Binder substitutions against UPF0235 protein EHM65_02660

The target is the bacterial UPF0235 protein EHM65_02660.

Target sequence: MHLRVKVVPKSSRSELAGIMADGTLKAKVQAPPERGKANAELCALLAKHLGIRPRDVVILSGETSPLKQVRISRQFR

Starting minibinder sequence: SMKEELKRLIDEYLKLLRKGVREKVGTPEAEREFEEFEKVTYALHEKLNLSALAMQMFIVRAKMKKHGFSKEALDAADRVKEKIEKMIAAQ

In silico complex, binder last:
Amino acid sequence: MHLRVKVVPKSSRSELAGIMADGTLKAKVQAPPERGKANAELCALLAKHLGIRPRDVVILSGETSPLKQVRISRQFR
Amino acid sequence: SMKEELKRLIDEYLKLLRKGVREKVGTPEAEREFEEFEKVTYALHEKLNLSALAMQMFIVRAKMKKHGFSKEALDAADRVKEKIEKMIAAQ
Repeated sequence: MHLRVKVVPKSSRSELAGIMADGTLKAKVQAPPERGKANAELCALLAKHLGIRPRDVVILSGETSPLKQVRISRQFR
Repeated sequence: SMKEELKRLIDEYLKLLRKGVREKVGTPEAEREFEEFEKVTYALHEKLNLSALAMQMFIVRAKMKKHGFSKEALDAADRVKEKIEKMIAAQ
């Protein structure tokens, strides 16, 4: 399963802020954008919400960009 | 069709979600947020963006439970979620 994700770093809290009309998931993370910290928090946030492992969430593109393509390698329930 | 069946489930779910938003939150801001959410949900359904709909359902179901929405509303959301998962599995 693939999702487009827009990451907003340095937010006051970590949360999934909803899906935009074009299908992009807006995700707020507390971590700064530097040194992959926002990416790690994004993967943890998604995994927590889906009941899967963080390693099952893979950033396919946009690793250094706020707009990312993400693959989730398991069906979630 | 599967698309039309999903729409009927979404229609029922959104009706109950709107009722819950009014009863459990009840602010003008929450009502405006629901109206935008409804538009987004129908746009995603029209294009059959099943991955985006599935993620949306996970986010909203958790919020509904946290705010103490009725069992009827939660069950309607679960029927939508289950239908989406079945349609994804059929791809």

All structures and outcomes here are computed predictions, not laboratory measurements.

Round 1 changes the binder's Leu44 to Phe and Phe58 to Tyr. Predicted affinity falls sharply, so the starting design remains the incumbent, the best design so far. Leu44, on helix 2, rests against target Ile19, while Phe58, on helix 3, meets target Leu50, Phe76 and Arg77. The variant cannot be placed reliably on the target, leaving the cause unclear.

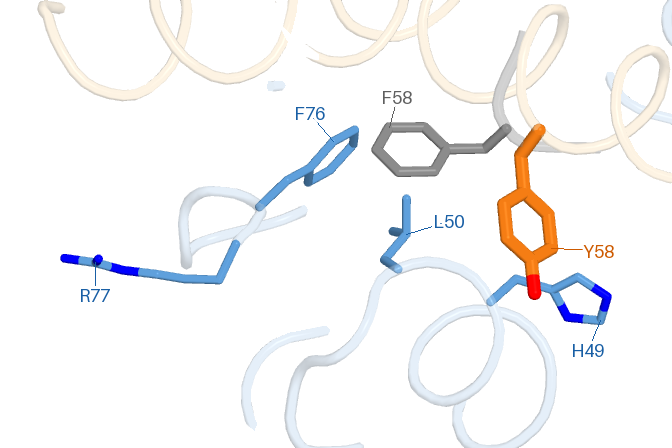
Binder Phe58 to Tyr beside target Leu50, Phe76 and Arg77, with the old side chain gray, the new one orange and target residues blue. In every panel, a dashed line is a polar contact in that particular model; the description keeps to bonds found in a majority of the models.

Round 2 substitutes binder Val40 to Met and Phe58 to Pro, and the pair is predicted to be severely damaging. Val40, on helix 2, originally lies against target Met20 and Ala21, but no dependable binding geometry remains. Proline lacks the backbone amide hydrogen that a helix uses, so distortion of helix 3 is one plausible cause.

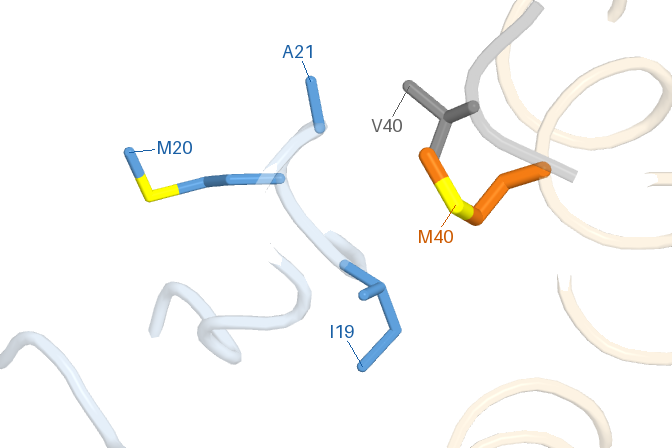
Binder Val40 to Met near target Ile19, Met20 and Ala21.

In round 3, binder Leu44 to Met comes with Ser51 to Asn. The variant greatly underperforms in silico. The incumbent touches target Ile19 through Leu44 and target Met1 through Ser51, on helix 3. The new complex is too uncertain to show what either replacement does.

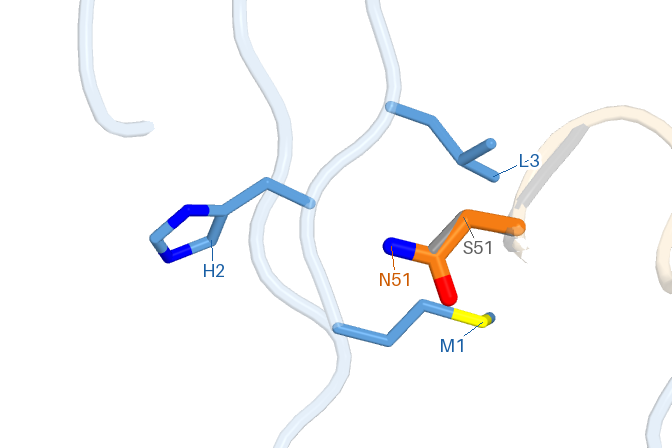
Binder Ser51 to Asn, overlaid on the earlier design's pose, with target Met1, His2 and Leu3.

Round 4 changes binder Ser51 to Asp and Phe58 to Leu. Predicted affinity rises, and both substitutions enter the incumbent. Asp51 keeps the contact with target Met1 and adds a hydrogen bond to the backbone of target His2. Leu58 retains target Leu50 but gives up Phe76 and Arg77. Elsewhere, binder Gln56 gains a hydrogen bond to the target's Ile19 backbone, and binder Val40 and Ile59 reach target Ile19 and Gly18, respectively. A carboxylate is a good partner for an exposed backbone amide, so the new hydrogen bonding may outweigh the lost packing.

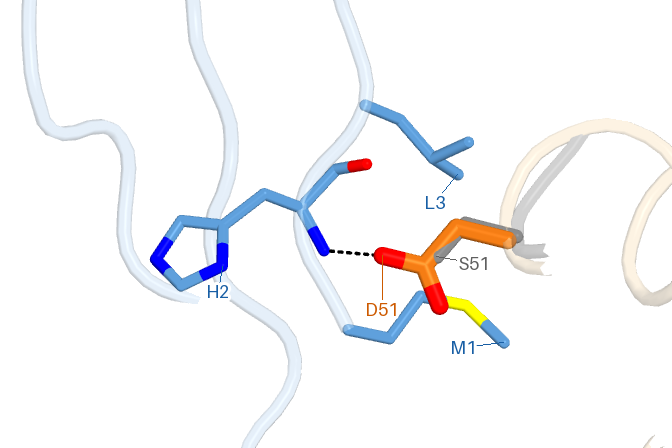
Binder Ser51 to Asp beside target Met1, His2 and Leu3.

Round 5 tries binder Val40 to Glu and Ile59 to Leu. Predicted affinity falls, and neither is kept. Val40 covers target Ile19, Met20 and Ala21, whereas Glu40 only grazes Ile19, perhaps because a charge suits this nonpolar patch poorly. On helix 3, Leu59 keeps target Leu16 and Gly18 and adds Ile19. However, the Gln56 hydrogen bond disappears, and binder Met55 loses target Leu25.

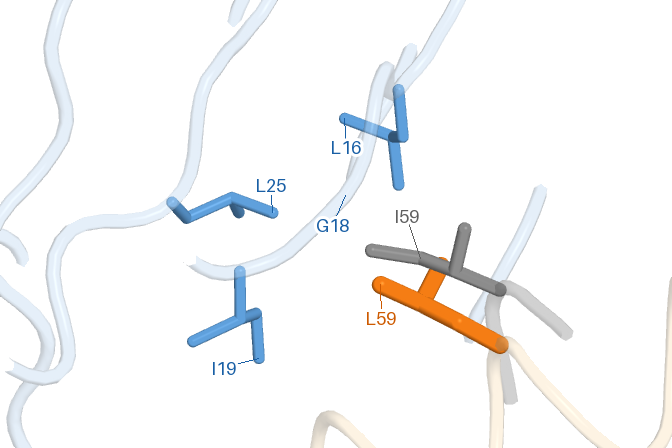
Binder Ile59 to Leu among target Leu16, Gly18, Ile19 and Leu25.

Round 6 pairs binder Phe37 to Ile with Ile59 to Leu, which is predicted to be highly damaging. In the incumbent, Phe37 on helix 2 only brushes target Ala17 and Gly18, near where Ile59 sits. The variant has no trustworthy placement. Since Leu59 also appears in round 5, Ile37 seems costlier than Glu40, possibly because the phenyl ring supports the binder's own fold.

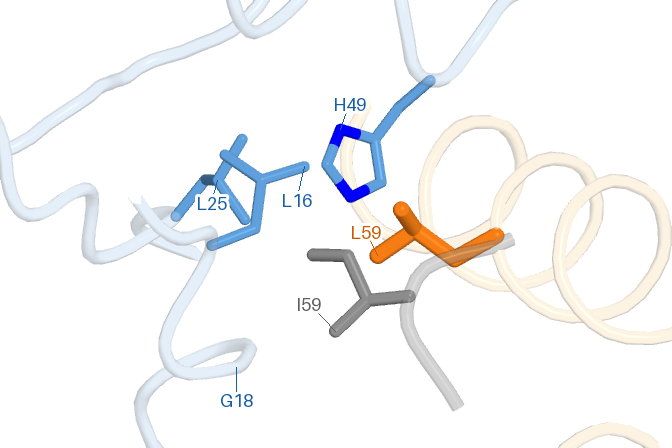
Binder Ile59 to Leu with target Leu16, Gly18, Leu25 and His49.

Round 7 makes two substitutions on binder helix 3, Ala54 to Leu and Leu58 to Phe. This design outperforms the incumbent in silico and replaces it. Ala54 scarcely reaches target Met1, but the longer leucine lies against both Met1 and Phe76. Phe58 also meets target Phe76 while keeping Leu50, and binder Ile59 gains target Ile19. Burying more hydrophobic surface probably compensates for the Gln56 hydrogen bond, which is lost here.

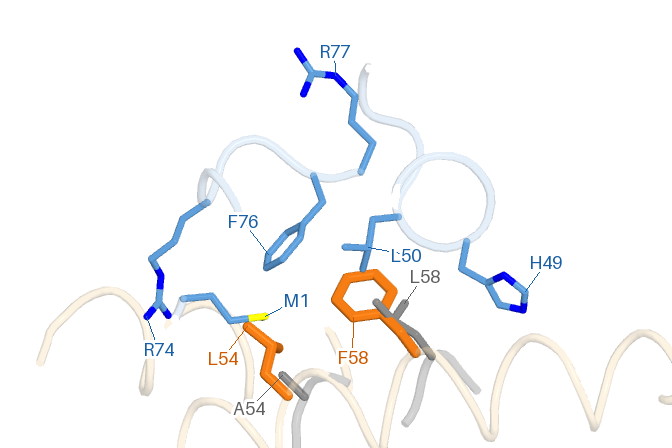
Binder Ala54 to Leu and Leu58 to Phe near target Met1, Leu50 and Phe76.

In round 8, the binder takes Phe58 to Tyr and Lys71 to Gln. Predicted affinity rises, so both are carried forward. Tyr58 stays on target Leu50 but leaves Phe76, and position 71, on helix 4, has no lasting target contact before or after. Binder Met55 picks up target Leu46, while binder Ile59 loses target Gly18 and Ile19. These mixed changes do not clearly explain the gain.

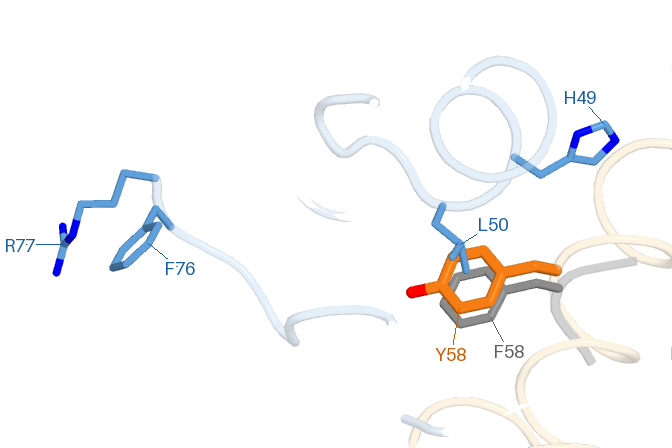
Binder Phe58 to Tyr beside target His49, Leu50, Phe76 and Arg77.

Round 9 changes binder Asp51 to Tyr and Met55 to Leu. The result underperforms by a wide margin in silico, and no credible complex emerges. Tyrosine removes the carboxylate that bonds to the target's His2 backbone. Branched leucine may also fit poorly where flexible Met55, on helix 3, reaches among target Leu3, Ile19, Leu46 and Leu50. Either change could be responsible.

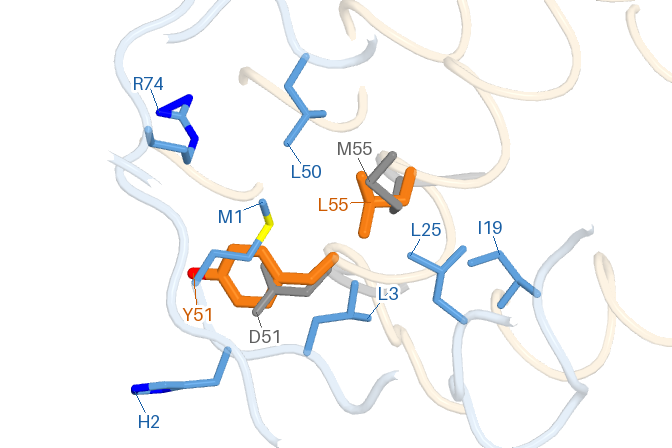
Binder Asp51 to Tyr and Met55 to Leu with target Met1, His2, Leu3, Ile19 and Leu50.

Round 10 combines binder Asn49 to Arg with Gln56 to Leu, and predicted affinity falls steeply. Asn49, in a loop, skims target Asp22 and Gly23, while arginine forms a hydrogen bond to the Asp22 backbone. Leu56 still touches target Ile19, but binder Leu44 no longer does. The new bond evidently cannot rescue the pair, and disturbed packing around Ile19 may contribute to the loss.

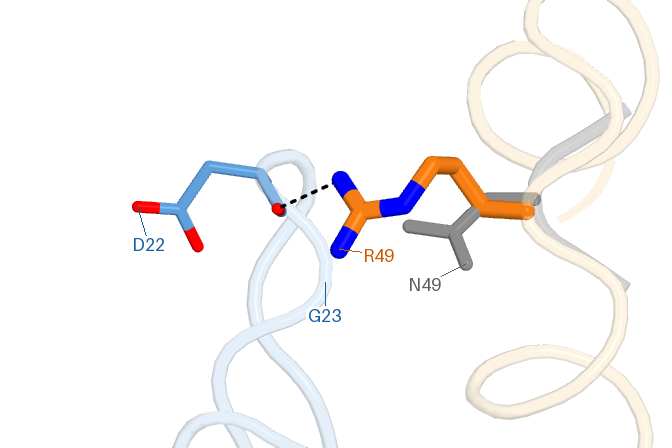
Binder Asn49 to Arg near target Asp22 and Gly23.

Round 11 introduces binder Leu44 to Phe and Leu54 to Arg. Together they are predicted to be strongly damaging. Phe44 extends from target Ile19 to Ala21 and Gly23, and Arg54 touches target Phe76 as well as Met1. Binder Ile59 also gains contact, but binder Val40, Ala52 and Met55 lose target Ala21, Gly23 and Leu46, respectively. The bulkier ring may displace its neighbours, or arginine may bring charge too close to nonpolar surface.

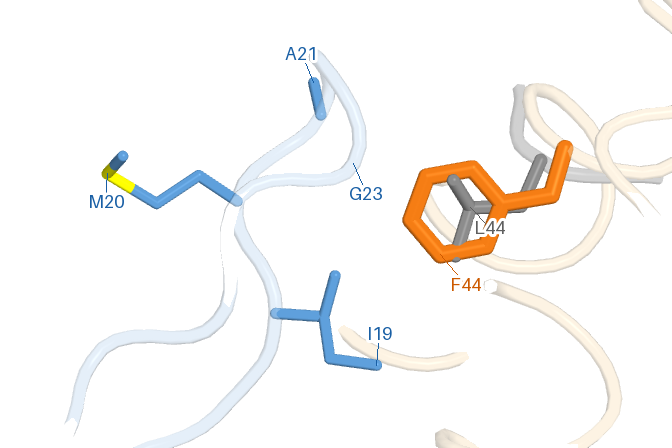
Binder Leu44 to Phe beside target Ile19, Met20, Ala21 and Gly23.

Round 12 changes binder Tyr58 to Phe and Ala77 to Val. The pair is predicted to be advantageous and joins the incumbent. Phe58 keeps target Leu50 and adds Arg74. Binder Gln56 recovers its hydrogen bond to the target's Ile19 backbone, and binder Val40 and Ile59 regain target Ile19 and Gly18, respectively. Neither residue at position 77, on helix 4, touches the target consistently, so any contribution from valine is presumably indirect.

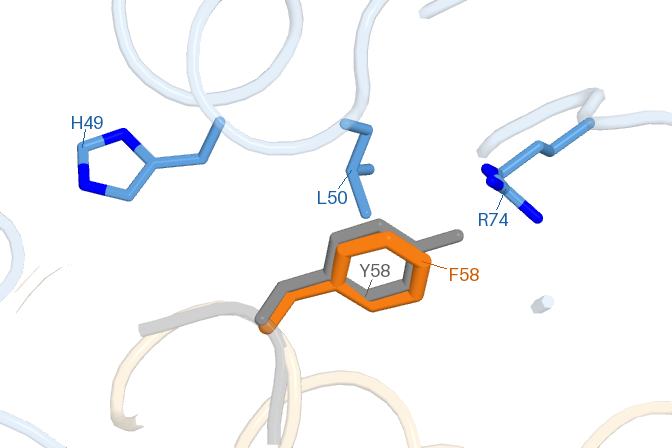
Binder Tyr58 to Phe with target His49, Leu50 and Arg74.

In round 13, binder Gln56 to Asp accompanies Phe58 to Tyr. The variant underperforms in silico. Asp56 loses the backbone hydrogen bond and most of its contact with target Ile19, plausibly because it is shorter and lacks glutamine's donor group. Tyr58 keeps target Leu50 and trades Arg74 for Phe76, while binder Ala89 loses its own contact with Phe76.

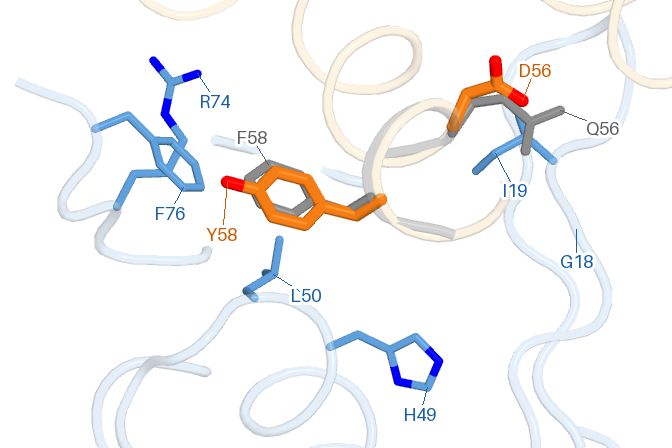
Binder Gln56 to Asp and Phe58 to Tyr near target Ile19, Leu50, Arg74 and Phe76.

Round 14 substitutes binder Asp51 to Thr and Ala52 to Trp. Predicted affinity falls far below the incumbent's, and the binding geometry becomes uncertain. Ala52, on helix 3, sits against target Ile19 and Gly23, where tryptophan probably lacks room. Threonine may also fail to reproduce the bond from Asp51 to target His2.

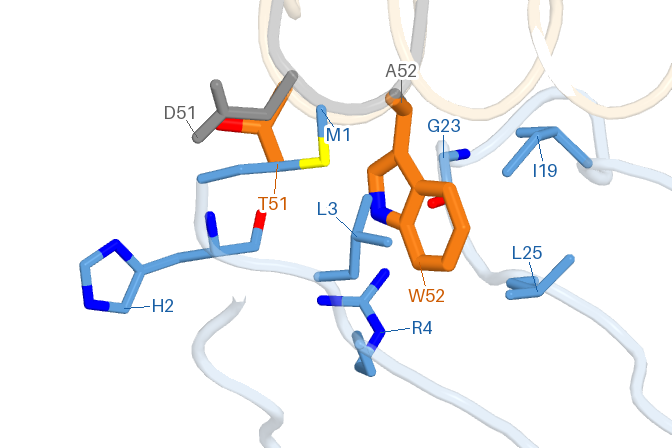
Binder Asp51 to Thr and Ala52 to Trp, overlaid on the earlier design's pose, with target Met1, His2, Ile19 and Gly23.

Round 15 tries binder Asp51 to Val and Ala52 to Leu, a combination predicted to be very damaging. Val51 touches target Met1 and Leu3, but its side chain cannot hydrogen bond to His2. Leu52 keeps target Ile19 and exchanges Gly23 for Leu3. The whole binder shifts: its Met55 moves off target Leu3 toward Leu16 and Leu25, and its Leu44 and Leu54 lose target Ile19 and Met1, respectively. Added hydrophobic bulk seems a poor replacement for a polar anchor and a close fit.

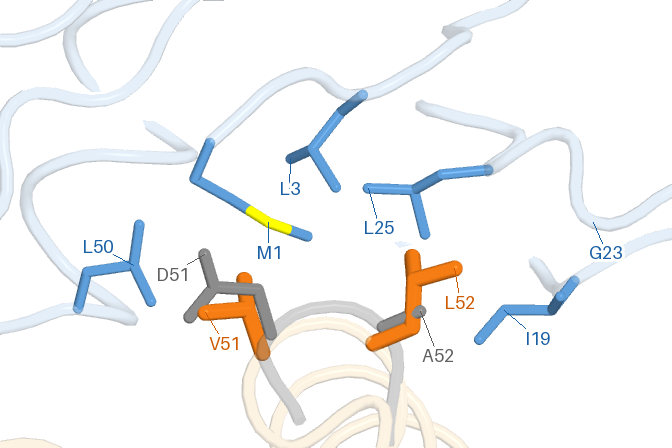
Binder Asp51 to Val and Ala52 to Leu, with the old binder overlaid on the new pose, near target Met1, Leu3, Ile19 and Gly23.

Round 16 changes binder Met55 to Gln and Phe58 to Ser. The design heavily underperforms in silico. Gln55 only grazes the hydrophobic cluster that methionine occupies, and Ser58 brushes target His49 instead of resting on Leu50 and Arg74. Binder Asp51 and Leu54 lose their hold on the target's N-terminus. Binder Lys47 and Lys63 gain hydrogen bonds to the target backbone at Ala21 and Leu16, but these apparently cannot offset the lost anchor and nonpolar packing.

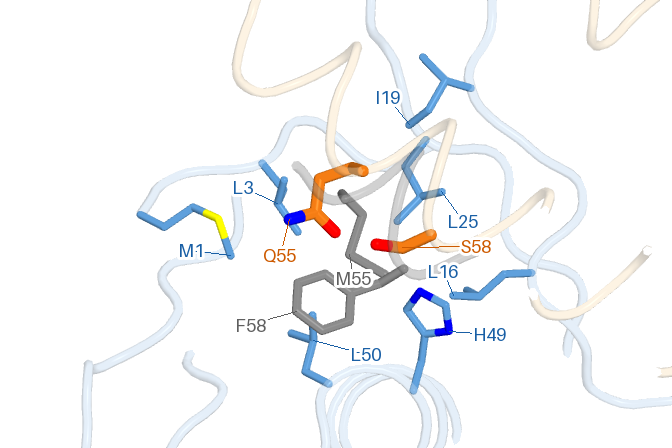
Binder Met55 to Gln and Phe58 to Ser among target Leu3, Ile19, His49 and Leu50.

The best design overall is the incumbent from round 12, which far outperforms the start in silico. It carries Ser51 to Asp, Ala54 to Leu, Lys71 to Gln and Ala77 to Val, with position 58 back at its original Phe.

Final binder sequence: SMKEELKRLIDEYLKLLRKGVREKVGTPEAEREFEEFEKVTYALHEKLNLDALLMQMFIVRAKMKKHGFSQEALDAVDRVKEKIEKMIAAQ

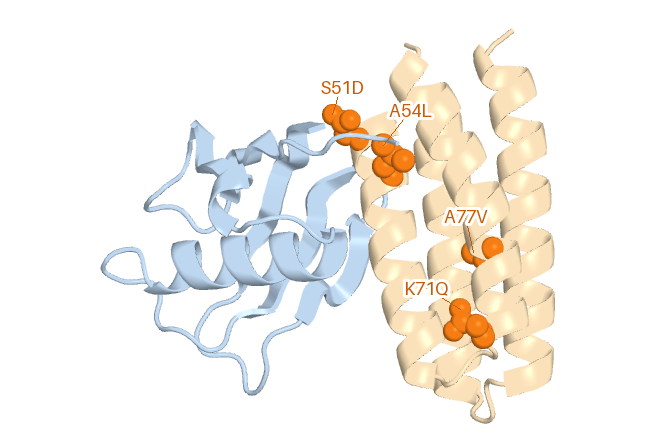
The final complex, with the target pale blue, the binder pale orange and side chains that differ from the start as orange spheres.

The predictions favor a binder whose helix 3 presents a mostly hydrophobic face, although substitutions always come in pairs here, so individual preferences are inferences. At its centre, flexible Met55 reaches target Leu3, Ile19, Leu46 and Leu50. Binder Leu54 covers target Met1 and Phe76, and binder Ile59 covers target Leu16 and Gly18. Position 58 appears to need a sizeable hydrophobic group against target Leu50: the best design uses Phe, but Leu and Tyr also occur in improved variants. Around target Ile19, the favored binder residues are small Ala52 and aliphatic Val40 and Leu44.

The favored polar contacts are hydrogen bonds to the target's strand backbone, from binder Asp51 to His2 and from binder Gln56 to Ile19. The final model also has salt bridges from binder Lys63 to target Glu15 and from binder Glu85 to target Arg74, and it places binder Lys66 near the like-charged target Arg13, but no round varies these positions.

The predictions argue against replacing Asp51 or Gln56, adding bulk at 44 or 52, putting charge at 40 or 54, placing proline in helix 3, and trading the nonpolar packing of Met55 and Phe58 for polar residues such as Gln and Ser.